Side-chain swaps in a minibinder against ribosomal RNA large subunit methyltransferase H

The target, ribosomal RNA large subunit methyltransferase H from Bacteroidota: MKITLIVTGKTDASWIQEGMEVYFKRLKHYIPFSMKVLPDIRNTRNIPPEQQKEKEAAQMLPHLQTQGEIFLLDEGGIQFTSRELSSFIEKKMISACRELIFVIGGPFGFSPEMEKIASGKISLSRLTFSHQMVRLLFAEQLYRAMTIIKGESYHND

The starting minibinder, 82 residues long: QPPIPWKFFTKSERSRINRRWDQLMDAHDRLVEAQAALEKSGGGDRPRAARAVREARADFQRAIYLFERAPKEANEAARRRQ

Predicted complex (target, then binder):
Amino acid sequence: MKITLIVTGKTDASWIQEGMEVYFKRLKHYIPFSMKVLPDIRNTRNIPPEQQKEKEAAQMLPHLQTQGEIFLLDEGGIQFTSRELSSFIEKKMISACRELIFVIGGPFGFSPEMEKIASGKISLSRLTFSHQMVRLLFAEQLYRAMTIIKGESYHND
Amino acid sequence: QPPIPWKFFTKSERSRINRRWDQLMDAHDRLVEAQAALEKSGGGDRPRAARAVREARADFQRAIYLFERAPKEANEAARRRQ
Repeated sequence: MKITLIVTGKTDASWIQEGMEVYFKRLKHYIPFSMKVLPDIRNTRNIPPEQQKEKEAAQMLPHLQTQGEIFLLDEGGIQFTSRELSSFIEKKMISACRELIFVIGGPFGFSPEMEKIASGKISLSRLTFSHQMVRLLFAEQLYRAMTIIKGESYHND
Repeated sequence: QPPIPWKFFTKSERSRINRRWDQLMDAHDRLVEAQAALEKSGGGDRPRAARAVREARADFQRAIYLFERAPKEANEAARRRQ
């Protein structure tokens, strides 16, 4: 099974980028993992939030035409403990899921079209993080879940 | 104005950011665990579970505050050094 994270736009802060890369390096020892960074939507100045969400969805949809299962990272989704998240991922690995796709939305969240195609929504925190910070949080939470699956100690290198 | 690249932070500044991040992740995990326990609680256990969530939320909010300051302070210090 391969895990893919899809985001829109480059990571803004260098410390977020550096932190994510530490976790990504660790993750690749456990499972095939990649992050796909889609271009920012052009000419978004003065575009209503709903229109921006629709444009983001239209850009994402070609990358979601796989046999994979799609989960949206959204604060309104199902919140897992670290053990529950590890069990969720392990069940997908056992069920012959080829690709598990996680999507982080833009600053306004997801369009209805994205919610319709998703298998579900997962919350990494009930408290609001910026969409940039959610990238780092996801990397840490996925790494923690993989250490639980493999029965290894969590490392803070 | 673009943020200062990570490589221009001192080793001490980077270590502080990393430590505050680790503390934030631990506080987040404790909050998520407390919330799950409250959702599963019943009867006489609910008041204790609710108190645990309030305490974990306060710790998490303090950890967010401390973490957000560390990269900001490092960025300001790096700008003064050029």

The binder meets the target with an N-terminal loop and two helices. The loop runs past target Ser14, Trp15 and Glu18. Helix 1 crosses a hydrophobic patch formed by target Met133, Leu136 and Leu137, then reaches a more polar area around Ser125, Gln79 and Thr81. Helix 2 lies against target Leu127, Phe129, Met133 and Trp15.

All structures and binding effects described here are computed predictions, not measurements. Each design makes one swap in the parent sequence, meaning the highest-ranking sequence so far.

1. D22N removes the charge from binder Asp22, a helix 1 residue that only grazes target Tyr23. The swap is predicted to be neutral, and the parent sequence stays. Asn22 makes no lasting contact with the target, which suggests that the charge contributes little here.

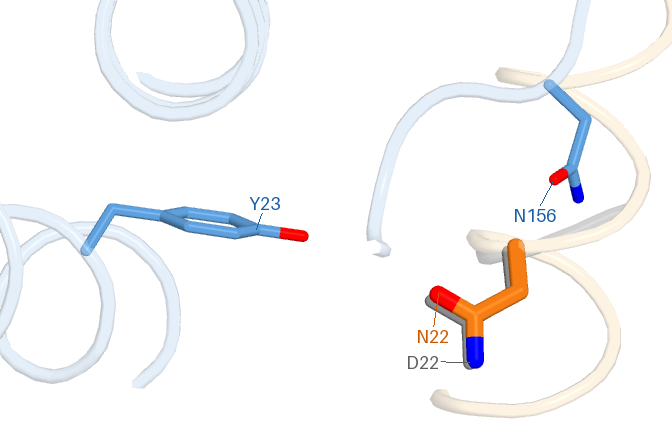
D22N near target Tyr23 and Asn156, with the old side chain in gray, the new one in orange and target residues in blue. These views use one predicted model apiece and draw its polar contacts as dashes; the discussion ignores those that don't recur across predictions.

2. D22G takes away the same side chain altogether, along with its light touch on target Tyr23. The design ranks about level with the parent sequence and is not kept. Gly22 has no stable contact either, so the interface seems not to depend on this side chain.

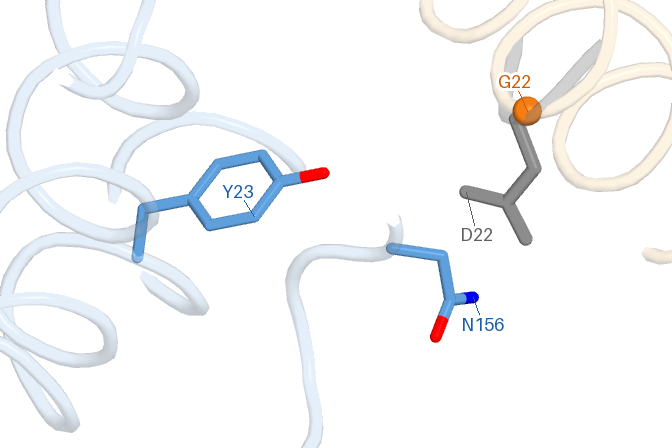
D22G, shown with target Tyr23 and Asn156.

3. H28F replaces binder His28 in helix 1, which hydrogen-bonds to the backbone of target Leu124 and rests against Ser125. The swap is predicted to be severely damaging. No reliable bound arrangement emerges, so new contacts cannot be assigned. Phenylalanine is aromatic but lacks histidine's ring nitrogens, and losing that compact polar fit is a plausible cause.

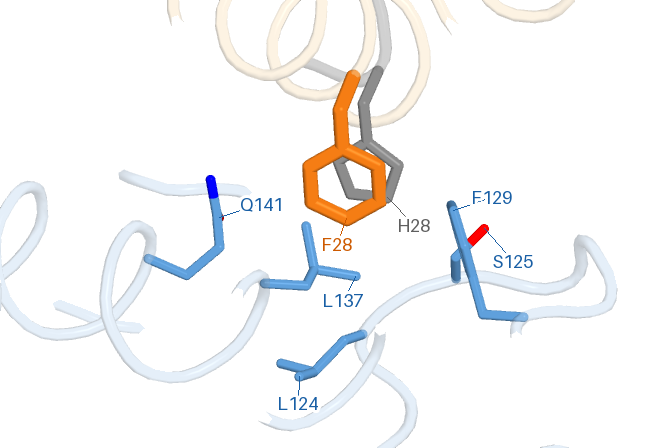
H28F among target Leu124, Ser125, Phe129, Leu137 and Gln141.

4. V32Y puts a large aromatic residue one helical turn further on, where binder Val32 sits against target Gln79 and Thr81. This design ranks far lower, and its position on the target is uncertain. A space that suits valine may simply be too small for tyrosine.

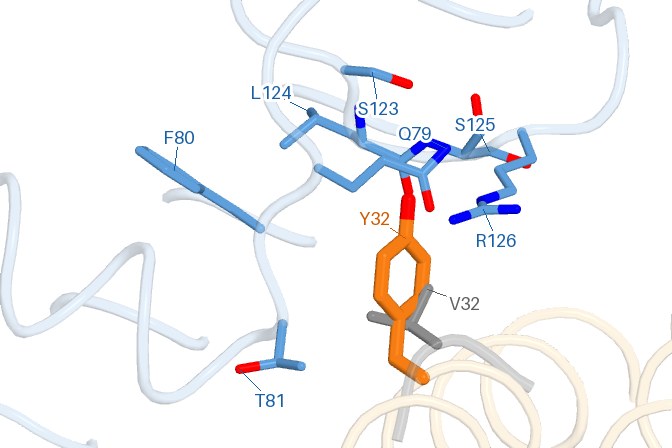
V32Y beside target Gln79 to Thr81 and Ser123 to Arg126.

5. P3S changes the binder's loop, where Pro3 only brushes target Asp12 and Ala13. The swap is predicted to be beneficial, and this design becomes the parent sequence. Ser3 hydrogen-bonds to both the backbone and the side chain of target Ser14. These bonds probably explain the gain, since serine offers a hydroxyl and a backbone NH that proline lacks. Elsewhere, binder His28 gains contact with target Leu137 as binder Trp21 loses it, and binder Ile64 meets target Phe129.

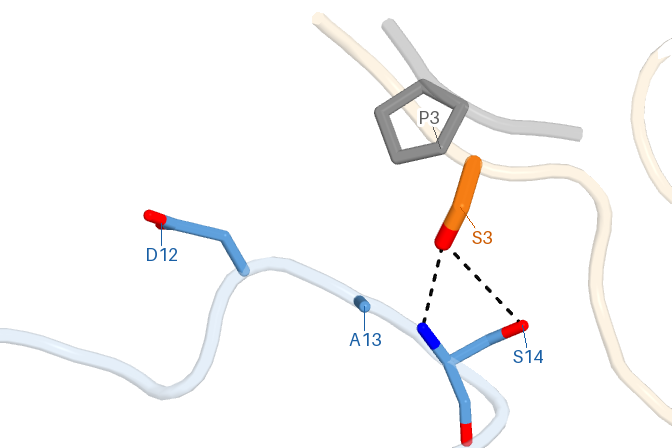
P3S next to target Asp12, Ala13 and Ser14.

6. W6K exchanges the binder's loop residue Trp6, which lies against target Trp15 and Glu18, for lysine. It is expected to reduce affinity greatly, and the binder can no longer be placed with confidence. Lysine could in principle pair with the glutamate, but its thin, flexible chain is probably a poor substitute for a broad ring against target Trp15.

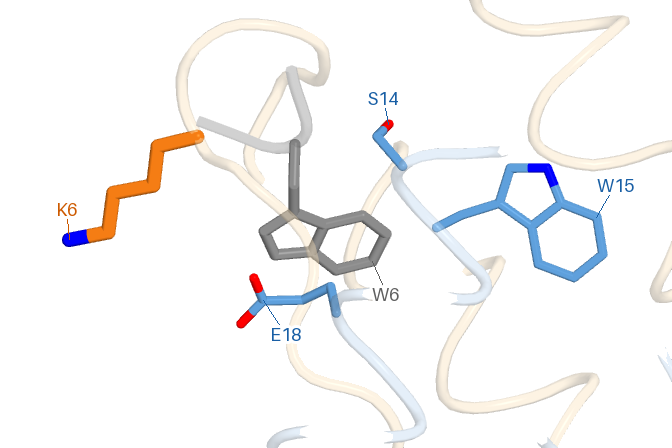
W6K, laid onto the parent sequence's pose, with target Ser14, Trp15 and Glu18.

7. I4A shortens binder Ile4, a loop residue whose backbone hydrogen-bonds to target Ser14. The swap is predicted to be tolerated, with no real gain, and is not carried forward. Ala4 makes the same bond, as is reasonable for a contact that does not use the side chain.

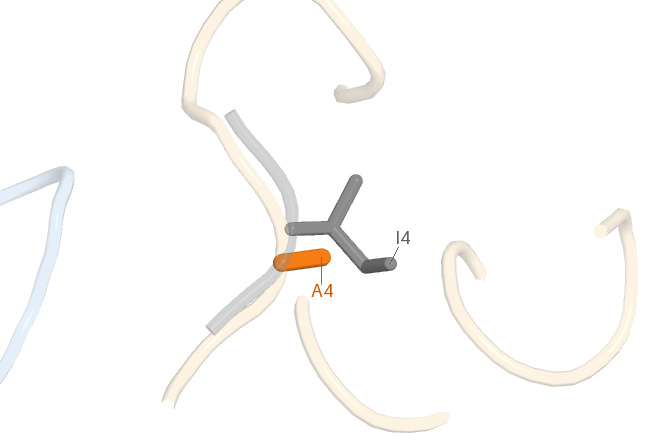
I4A, with no target residue close enough to be drawn.

8. H28Y returns to binder His28, which now touches target Leu137 as well as bonding to the Leu124 backbone. The design ranks lower. Tyr28 keeps a hydrogen bond to that backbone and contacts target Leu124, Ser125, Leu137 and Gln141, while binder Trp21 regains Leu137. These added contacts do not explain the decline. Taken with H28F, the result suggests that a polar group helps and that histidine's smaller ring fits better.

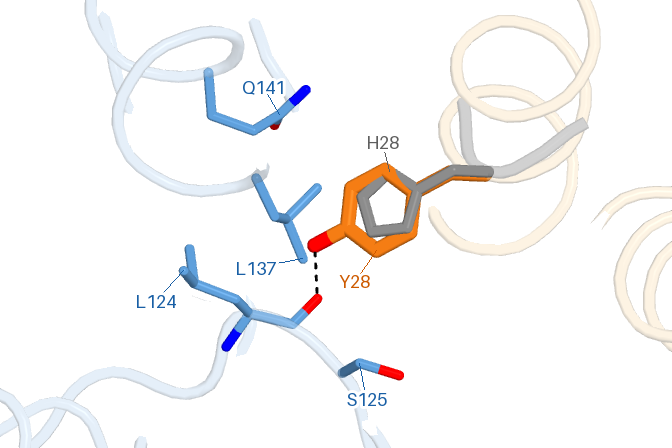
H28Y among target Leu124, Ser125, Leu137 and Gln141.

9. S3A removes the hydroxyl from binder Ser3, the loop residue bonded to the backbone and side chain of target Ser14. The swap is predicted to be deleterious. Ala3 only skims target Asp12, Ala13 and Ser14, and packing is lost between binder Trp21 and target Tyr23 and between binder His28 and target Leu137. This supports the idea that serine does more than get rid of proline: its hydroxyl matters.

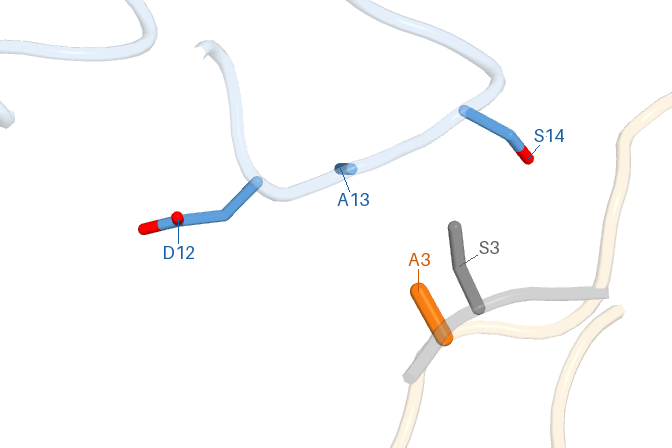
S3A next to target Asp12, Ala13 and Ser14.

10. V32S places a small polar residue where binder Val32 meets target Gln79 and Thr81. This is expected to reduce affinity. Ser32 makes only faint contact with target Phe80 and Thr81, and binder His28 loses target Leu137. Valine's branched, nonpolar side chain apparently fills space that serine leaves open.

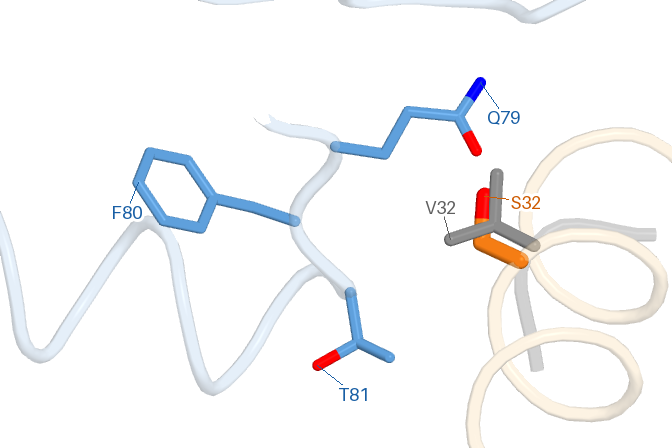
V32S with target Gln79, Phe80 and Thr81.

11. V32Y again replaces the valine that lies against target Gln79 and Thr81, this time in the parent sequence carrying Ser3. It is predicted to be strongly deleterious, once more without a dependable model of the complex. With both a smaller and a larger residue ranking below valine, the position seems to call for moderate bulk.

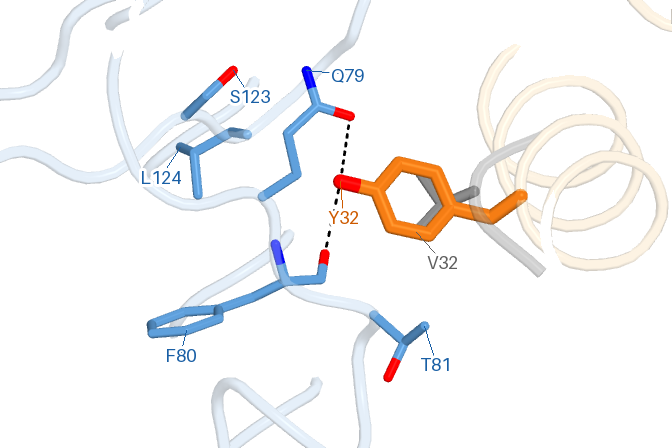
V32Y with target Gln79, Phe80, Thr81, Ser123 and Leu124.

12. P71G removes a proline from binder helix 2, where it rests on target Trp15. The swap is predicted to be advantageous and joins P3S in the parent sequence. Gly71 hardly reaches Trp15, but binder Phe9 and Ile17 now close against that ring, and binder Ser3 gains a backbone-to-backbone hydrogen bond with target Asp12. In exchange, binder Asp29, Val32 and Glu33 lose contacts with target Ser82, Gln79 and Thr81, respectively. Removing the rigid proline may let the binder settle more closely around Trp15.

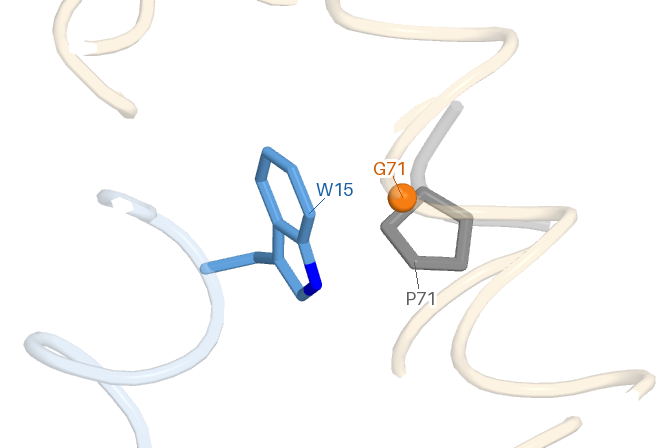
P71G beside target Trp15.

13. Q61N shortens binder Gln61, a helix 2 residue in contact with target Leu127, by one methylene group. The design ranks lower. Asn61 still touches Leu127, so the contacts offer no explanation. Asparagine's weaker tendency to form a helix is one possibility.

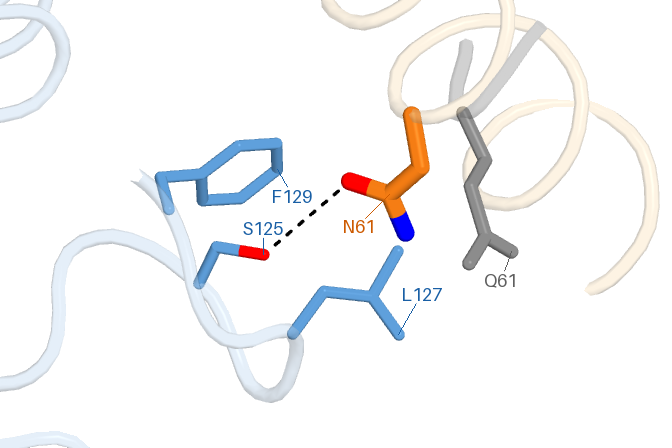
Q61N near target Ser125, Leu127 and Phe129.

14. F67V trims binder Phe67 in helix 2, whose ring nestles among target Trp15, Ile16, Met133 and Leu136. The swap is predicted to be highly damaging. Val67 retains only Trp15. Binder Trp21 picks up target Met133, but binder Phe9 leaves Trp15, and Ser3 loses hydrogen bonds to target Asp12 and Ser14. Valine is probably too short to span this hydrophobic patch, and the disturbance appears to spread to the loop.

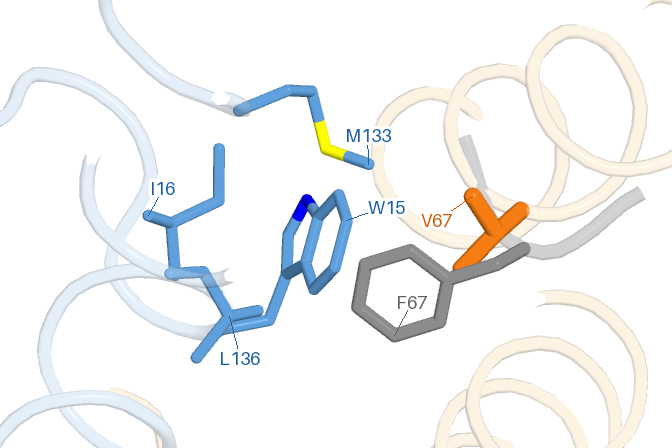
F67V among target Trp15, Ile16, Met133 and Leu136.

15. M25Y introduces a ring at binder Met25, which lies against target Glu140 from helix 1. The design ranks far lower. Yet Tyr25 touches target Glu140, Arg144 and Tyr154 and hydrogen-bonds to Arg144, while binder His28 gains target Gln141. The contacts alone do not account for the result. A rigid ring may be harder to accommodate here than flexible methionine.

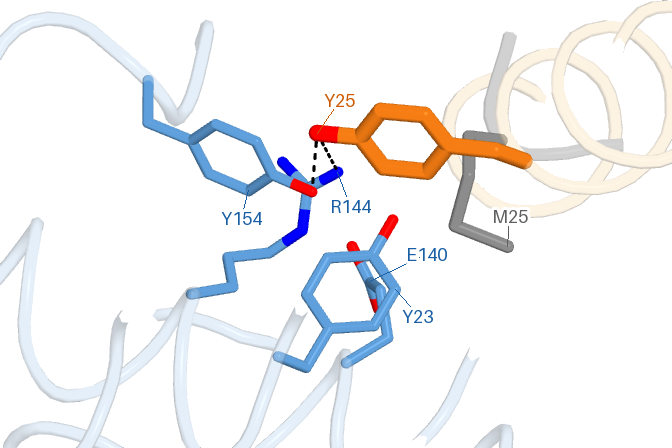
M25Y with target Tyr23, Glu140, Arg144 and Tyr154.

16. K72V replaces binder Lys72, another helix 2 residue touching target Trp15. The change is predicted to be neutral, leaving the parent sequence as it is. Val72 also touches Trp15, so this contact seems to need neither lysine's length nor its charge.

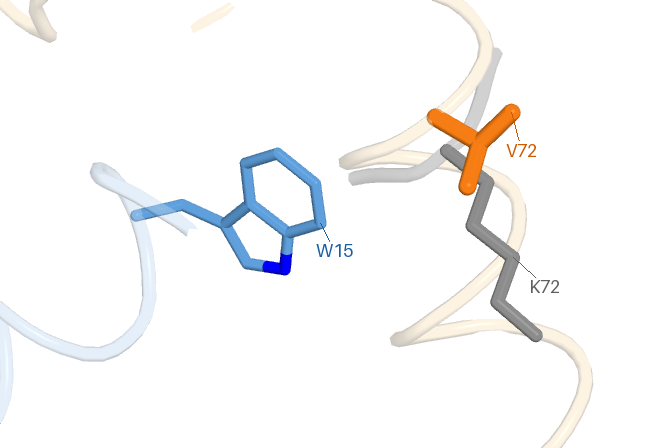
K72V beside target Trp15.

17. S3R puts a long, charged side chain at binder Ser3, which now hydrogen-bonds to the backbones of target Asp12 and Ser14 and to the Ser14 side chain. The swap is expected to reduce affinity. Arg3 leans on Ser14 but makes none of those bonds. Like the proline and alanine variants, it points to a need for a short polar side chain that can bond close to the backbone.

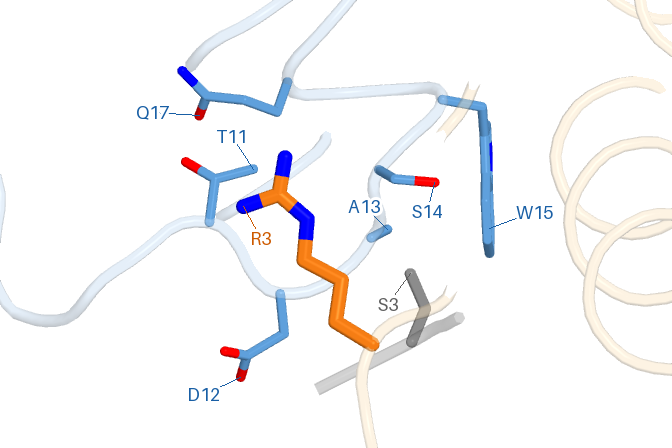
S3R with target Thr11 to Trp15 and Gln17.

18. F60S replaces binder Phe60 in helix 2, whose ring lies on target Leu127 and Phe129, with serine. It is expected to enhance affinity greatly, and the design becomes the parent sequence. Ser60 only grazes Leu127, but binder His28 now touches and hydrogen-bonds to target Ser125, and binder Trp21 regains target Leu137. The backbones of binder Ser3 and Trp6 lose bonds to target Asp12 and Ser14, respectively, and binder Asp29 loses a salt bridge with target Arg144. The benefit is probably indirect: the bulky ring may have kept helix 1 from seating well.

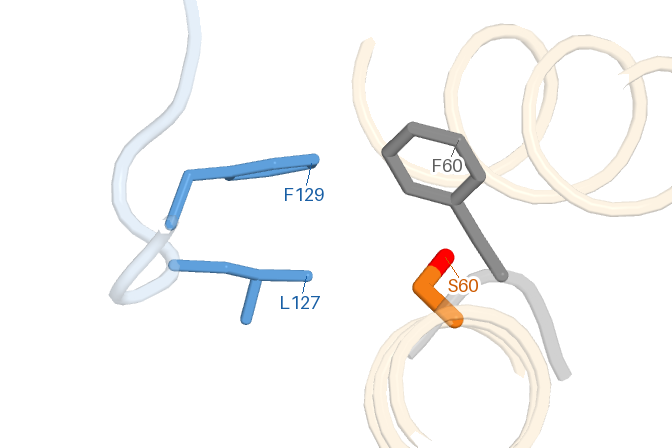
F60S near target Leu127 and Phe129.

19. W6Y substitutes another aromatic residue for binder Trp6, the loop residue against target Trp15 and Glu18. The swap is predicted to be tolerated, ranking about level, and is not kept. Tyr6 preserves both contacts, touches target Ser14 and bonds to it through its own backbone. Set beside W6K, this suggests that the position needs an aromatic ring, though not specifically tryptophan's.

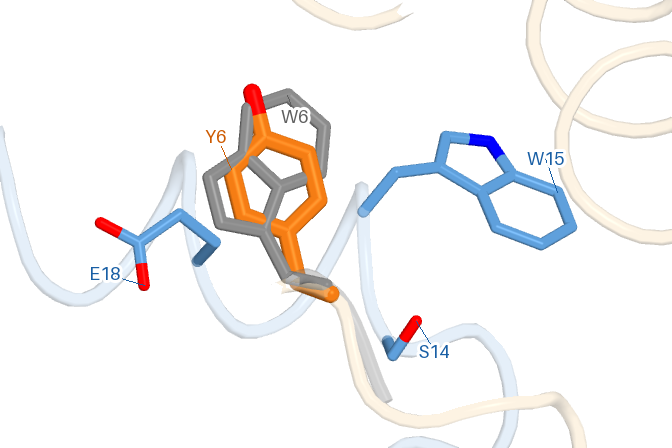
W6Y with target Ser14, Trp15 and Glu18.

The best sequence overall is design 18, which carries P3S+F60S+P71G. It ranks far higher than the start, and its interface is predicted with confidence.

Its sequence: QPSIPWKFFTKSERSRINRRWDQLMDAHDRLVEAQAALEKSGGGDRPRAARAVREARADSQRAIYLFERAGKEANEAARRRQ

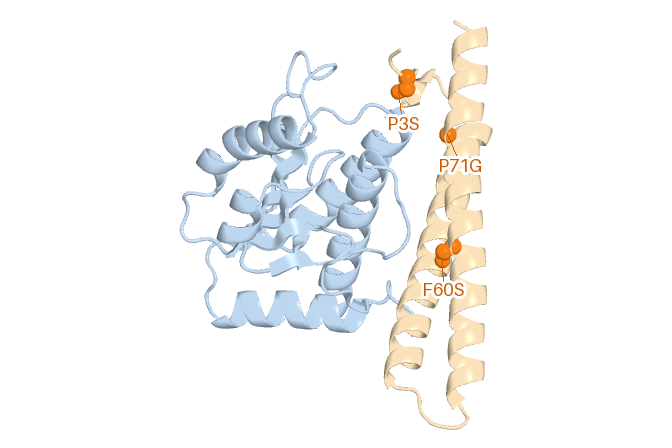
The whole final complex, with the target in pale blue, the binder in pale orange and the side chains that differ from the start as orange spheres.

The predictions favor a binder that surrounds target Trp15 and covers the neighboring hydrophobic patch. Binder position 67 does much better with phenylalanine than with valine, and position 6 accepts tryptophan or tyrosine but not lysine. In the final model, binder Phe9 and Ile17 also lie against Trp15, while Trp21 and Ile64 extend the coverage to target Tyr23, Leu137 and Phe129, although no swap tests these residues.

At the polar contacts, the predictions favor compact side chains: serine at binder position 3, bonding to the backbones of target Asp12 and Ser14, and histidine at 28, bonding to target Leu124 and Ser125. Methionine at binder position 25 and valine at 32 supply packing of moderate size. Binder positions 4, 22 and 72 are indifferent to the swaps tried.

The main thing to avoid, by these predictions, is misplaced bulk or rigidity in the binder. Tyrosine is disfavored at 25, 28 and 32, as is phenylalanine at 28, and serine outranks phenylalanine at 60 just as glycine outranks proline at 71. Smaller is not always preferred, since serine at 32 and asparagine at 61 also rank lower. Small residues seem to help where they let the rest of the binder settle onto the target.